A phenylalanine on a β-strand, just past an isoleucine and a proline in the preceding loop, marked the site where this antibody Fv met its target, a bacterial retroviral-type aspartyl protease. Every structure and binding effect here came from computation, not measurement.

Target: MGTFHVKFTIRNPANPERSLHLEGLVDSGAHFTQVPMTLLEQIGLIPFGTRRVQYADGTVISKPVASAEIQIGDEVTPTVILCGGPSDLILLGAFTLEGLNLGVDPVRKTLVPLIAPQA

Starting Fv: VH: QVQLVQSGGGVVQPRRSLRLSCAASGFTFSDNLMHWVRQAPGKGLEWVAVILRSGGNAYYADSVKGRFTVSRDNSKNTLYLQMNSLRAEDTSVYYCARVEPLPIDNGDSTYALGTWGQGTLVTVSS VL: QPVLTQPPSASGSPGQRVTISCSGSSSNIGLGPVNWYQQLPGTAPKLLIYSDNKRPSGVPDRFSGSKSGTSASLAISGLQSEDEAVYYCAALDYSRAALPVFGGGTKLTVL

Numbering is sequential along each chain; binder residues carry VH or VL, and unprefixed residues are the target's. In the starting model, CDR-H3 ran along the strand from F48 to R52, CDR-H2 met E41, G44 and I46, and CDR-L3 rested on I46. Each mutant was compared with its parent, the best design up to then.

## Mutant 1: CDR-H3 and CDR-L3

For VH I104V, VH S109Q and VL S95R together, the predicted effect was negative. VH S109 had hydrogen-bonded to both the backbone and side chain of T50, while the other two residues only grazed the target. Glutamine may have been too long for that arrangement, but the mutant gave no reliable pose to check.

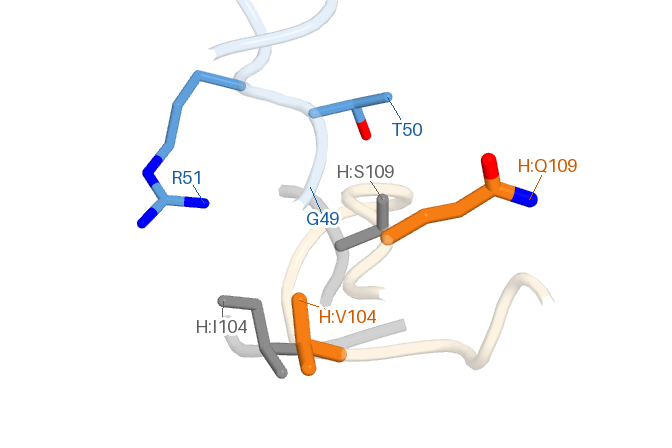
VH S109Q and VH I104V are shown by G49, T50 and R51, with old side chains gray, new ones orange and target residues blue. Throughout, dashed lines are the polar contacts of just the one model drawn; the text counts only contacts that most of the models share.

## Mutant 2: the CDR-H3 tyrosine

VH Y111M weakened predicted binding. The tyrosine had lain across P47, F48, G49 and T50 while pairing its backbone with F48. The mutant could not be placed with confidence, but since methionine offers the same backbone groups, the broad ring was probably what it lacked.

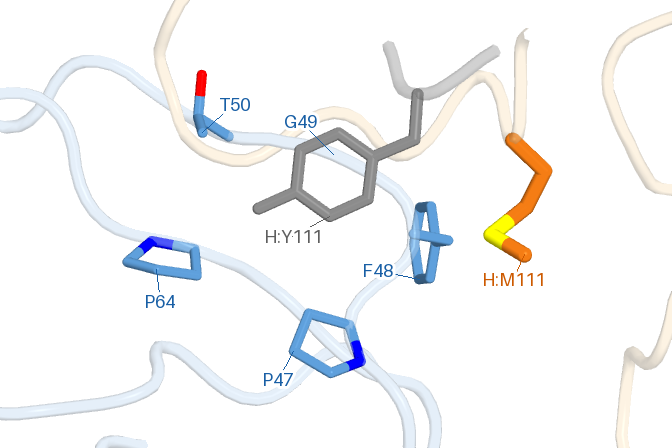
VH Y111M is laid onto the parent's pose beside P47 to T50 and P64.

## Mutant 3: the CDR-H3 asparagine

VH N106V was predicted to be deleterious. The asparagine had bonded to R52 through its own backbone, so that contact did not explain the loss, and the new pose was uncertain. Perhaps β-branched valine disfavored a loop conformation that asparagine adopted easily.

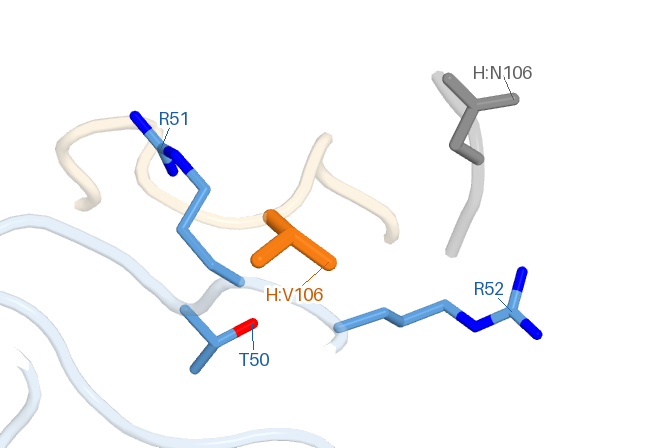
VH N106V is superimposed on the parent's pose near T50, R51 and R52.

## Mutant 4: across the VH loops

The mutant carrying VH L33W, VH N57S and VH S109T was expected to be a weaker binder. VH L33 had brushed I46 and P47, VH N57 had bonded to the E41 backbone, and VH S109 to T50 and R51. Tryptophan's bulk or threonine's extra methyl could have crowded the interface, though no dependable pose emerged to distinguish the causes.

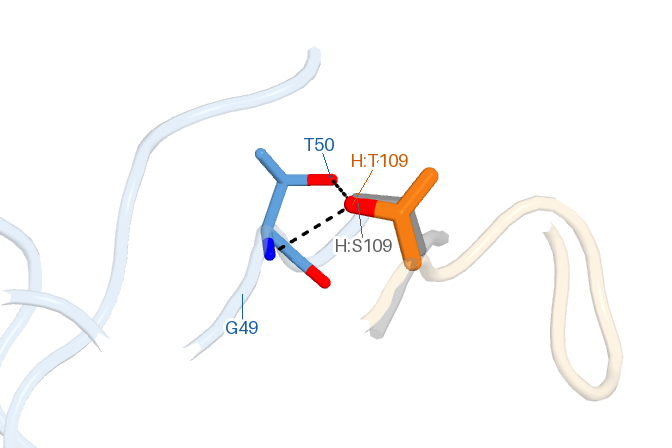
VH S109T appears beside G49 and T50.

## Mutant 5: the CDR-L3 tyrosine

With VL Y94Q, predicted binding was stronger, and this became the parent. The tyrosine had lightly touched F48 and S67; the glutamine made equally faint contact with P13 and A14. Such marginal contacts did not account for the gain.

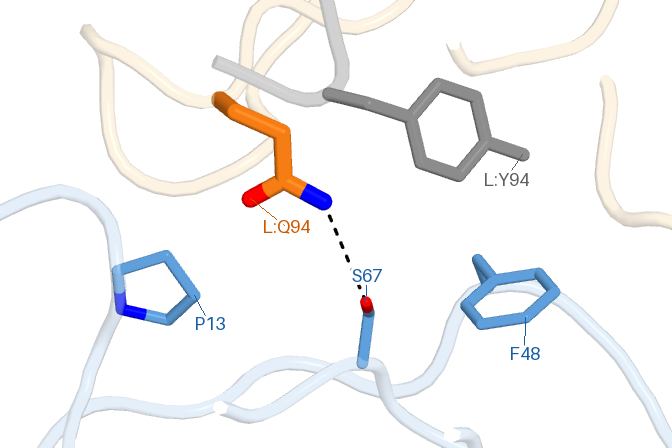
VL Y94Q is drawn with P13, F48 and S67.

## Mutant 6: both CDR3 loops

Combining VH Y111F, VL S95I and VL L99S had a strongly negative predicted effect. In the parent, VH Y111 covered P47 to T50, VL L99 skimmed I46, and VL S95 had no lasting contact. Losing the tyrosine hydroxyl or putting serine near hydrophobic I46 might have hurt, but the pose was unresolved and no replacement was isolated.

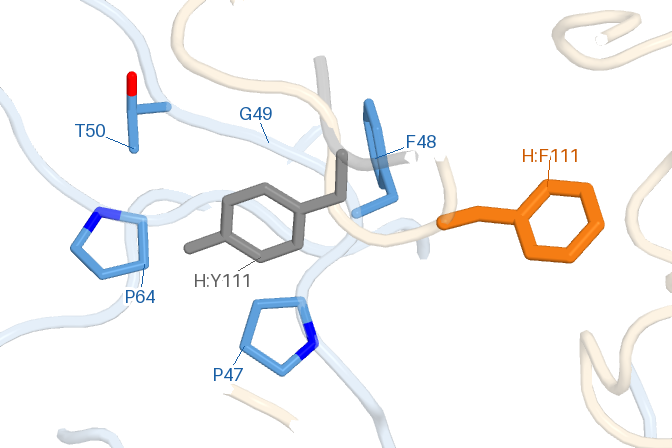
VH Y111F is overlaid on the parent's pose with P47 to T50 and P64.

## Mutant 7: along CDR-H3

Predicted binding was far weaker after VH D108S, VH S109G and VH Y111D. The original residues had gripped the whole stretch from P47 to R52, and the mutant had no trustworthy pose. Removing the ring, the serine hydroxyl and the carboxylate beside R51 probably undid much of that grip, with glycine loosening the loop as well.

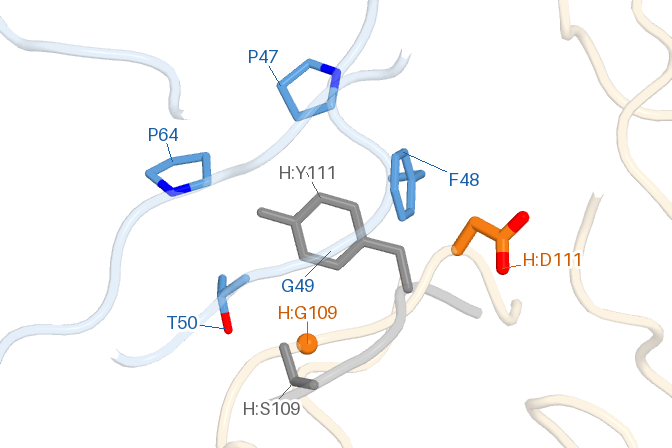
VH Y111D and VH S109G are laid onto the parent's pose near P47 to T50 and P64.

## Mutant 8: the CDR-H2 leucine

VH L52F was predicted to be beneficial and was carried forward. Leucine had packed only against E41, whereas phenylalanine also reached L45 and I46, suggesting that the larger ring covered hydrophobic surface left unused before. Elsewhere, VH Y59 settled against R18, and the VH S109 backbone gained a hydrogen bond to T50.

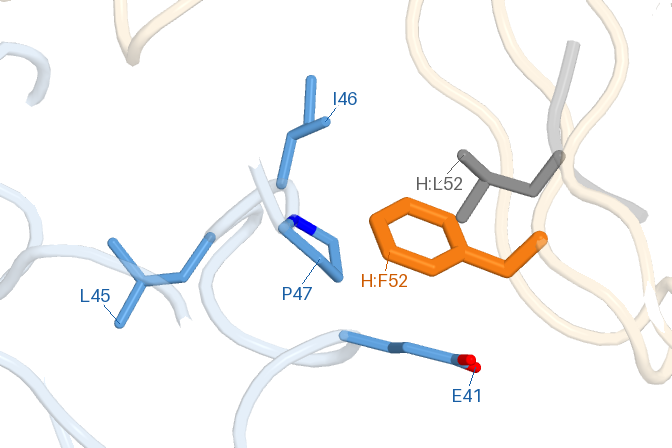
VH L52F is shown with E41, L45, I46 and P47.

## Mutant 9: a CDR-H3 aspartate

VH D108N was expected to give a much weaker binder. The aspartate had lain against R51 and hydrogen-bonded to the R52 backbone; the mutant found no convincing pose. Asparagine is nearly the same size but neutral, so the negative charge beside these arginines was the likely requirement.

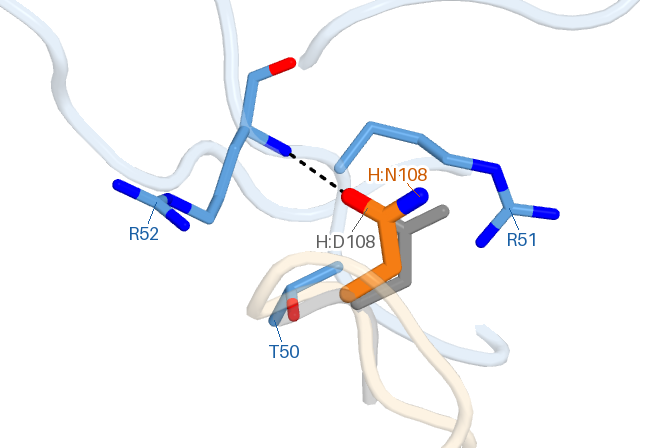
VH D108N is drawn beside T50, R51 and R52.

## Mutant 10: CDR-H2 and CDR-L1

The predicted effect of VH N57S, VL N28S and VL I29F was positive, and all three were kept. In this parent VH N57 merely packed against E41; serine did so too and added a hydrogen bond, as suits a hydroxyl near a carboxylate. Neither VL position made steady contact, and VH S109 lost its recently gained bond to T50. The E41 bond may have helped, but VH N57S was never tested alone and had also appeared in the unfavorable mutant 4.

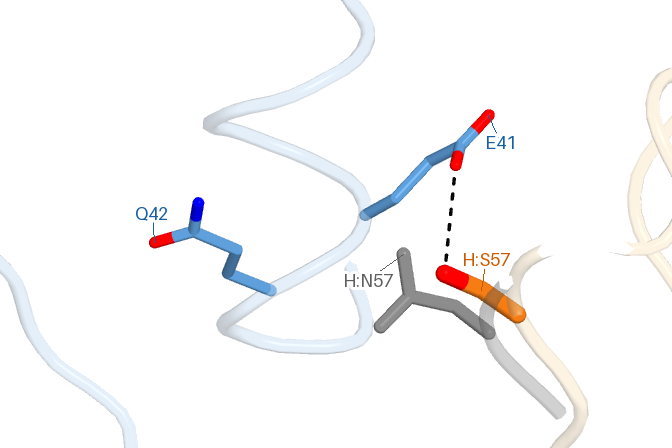
VH N57S appears with E41 and Q42.

## Mutant 11: CDR-L1 and CDR-L3

VL G32P, VL A98G and VL L99V strengthened predicted binding, giving a new parent. VL P32 made no steady contact, VL G98 grazed I46 as alanine had, and VL V99 touched I46 less than leucine had. The gains lay elsewhere: VL L92 packed against F48, VL Q94 hydrogen-bonded to S67, and VH S109 recovered its bond to T50. The replacements plausibly acted indirectly, by reshaping the VL loops.

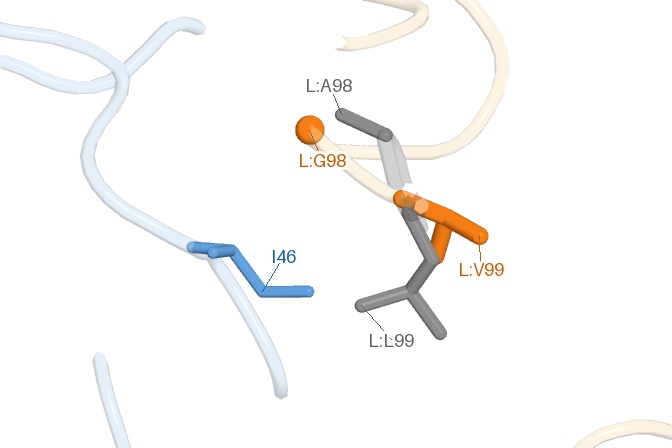
VL A98G and VL L99V are shown near I46.

## Mutant 12: CDR-H2, CDR-H3 and CDR-L1

Together, VH S54N, VH D108G and VL F29I were predicted to be highly deleterious. Glycine lost the aspartate's hold on R51 and R52, and the backbone bonds from VH N106 and VH S109 to those arginines disappeared too. VL F29 had by now come to rest on P78, a contact isoleucine did not keep, while VH position 54 brushed E41 either way. Given mutant 9, the missing carboxylate was the leading suspect.

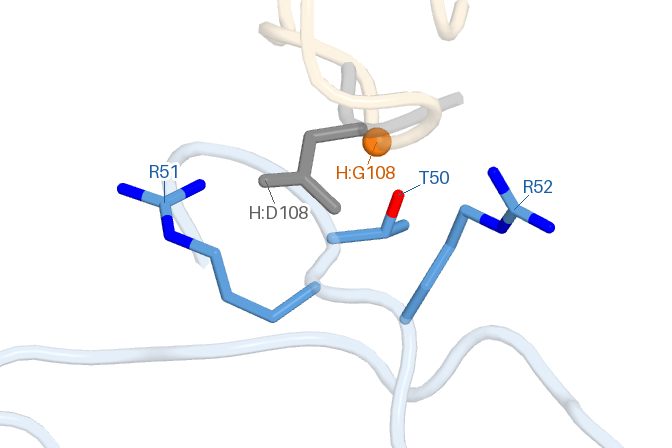
VH D108G is drawn with T50, R51 and R52.

## Mutant 13: the CDR-H3 isoleucine

VH I104M was predicted to be roughly neutral, and the parent was retained. Isoleucine's glancing contact with R51 vanished, as did the bond from the VH S109 backbone to R51. Neither seemed to contribute much.

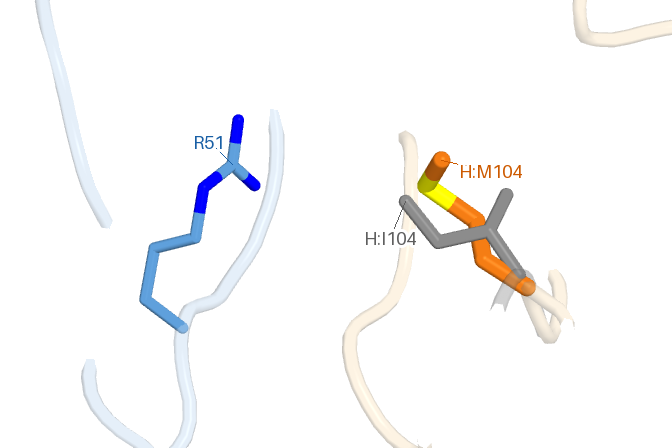
VH I104M appears beside R51.

## Mutant 14: restoring starting residues

The reversions VH F52L, VL S28N and VL Q94Y left predicted binding weaker. VH L52 kept E41 but lost L45 and I46, and VL Y94 kept F48 but lost S67; VL position 28 had no steady contact either way. VH Y59 traded R18 and the Q42 backbone for I46. These losses apparently outweighed relief of the like-charge approach between VH K65 and R18, consistent with mutants 5 and 8.

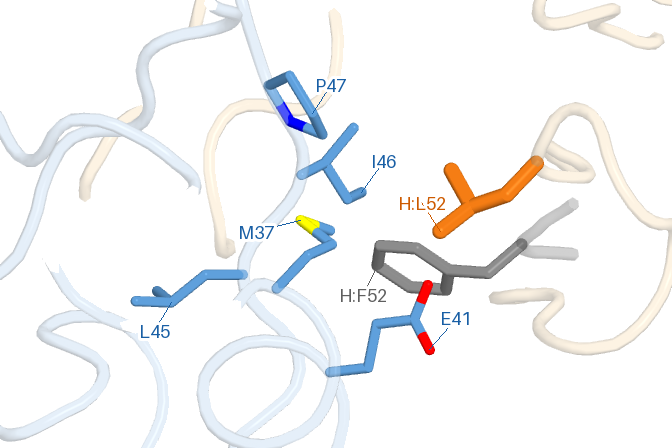
VH F52L is shown with M37, E41, L45, I46 and P47.

## The final design and what the target favored

Mutant 11 was the best overall, with a confidently modelled interface and far stronger predicted binding than the start. It carried VH L52F and VH N57S, together with VL N28S, VL I29F, VL G32P, VL Y94Q, VL A98G and VL L99V.

Final Fv: VH: QVQLVQSGGGVVQPRRSLRLSCAASGFTFSDNLMHWVRQAPGKGLEWVAVIFRSGGSAYYADSVKGRFTVSRDNSKNTLYLQMNSLRAEDTSVYYCARVEPLPIDNGDSTYALGTWGQGTLVTVSS VL: QPVLTQPPSASGSPGQRVTISCSGSSSSFGLPPVNWYQQLPGTAPKLLIYSDNKRPSGVPDRFSGSKSGTSASLAISGLQSEDEAVYYCAALDQSRAGVPVFGGGTKLTVL

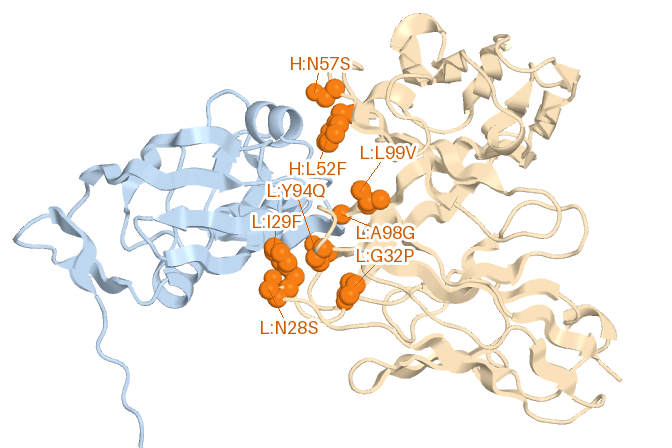
The whole final complex is shown with the target pale blue, the binder pale orange and side chains that differ from the start as orange spheres.

The predictions favored keeping CDR-H3 paired with the strand from F48 to R52: tyrosine at VH 111 over P47 to T50, negatively charged aspartate at VH 108 beside the arginines, and asparagine at VH 106. A small hydroxyl at VH 109 also seemed suited to T50, although that serine was only replaced in combinations.

Around this core, they favored an aromatic ring at VH 52 reaching L45 and I46, and glutamine at VL 94, which ended up against F48 and S67. VH Y59, never varied, bonded to the backbone of E41, Q42 and G44. Serine at VH 57, phenylalanine at VL 29 and smaller residues at VL 98 and VL 99 had support only within groups. The predictions argued most clearly against valine at VH 106, trading the ring at VH 111 for a flexible chain, and neutralizing VH 108, even with a side chain of the same shape.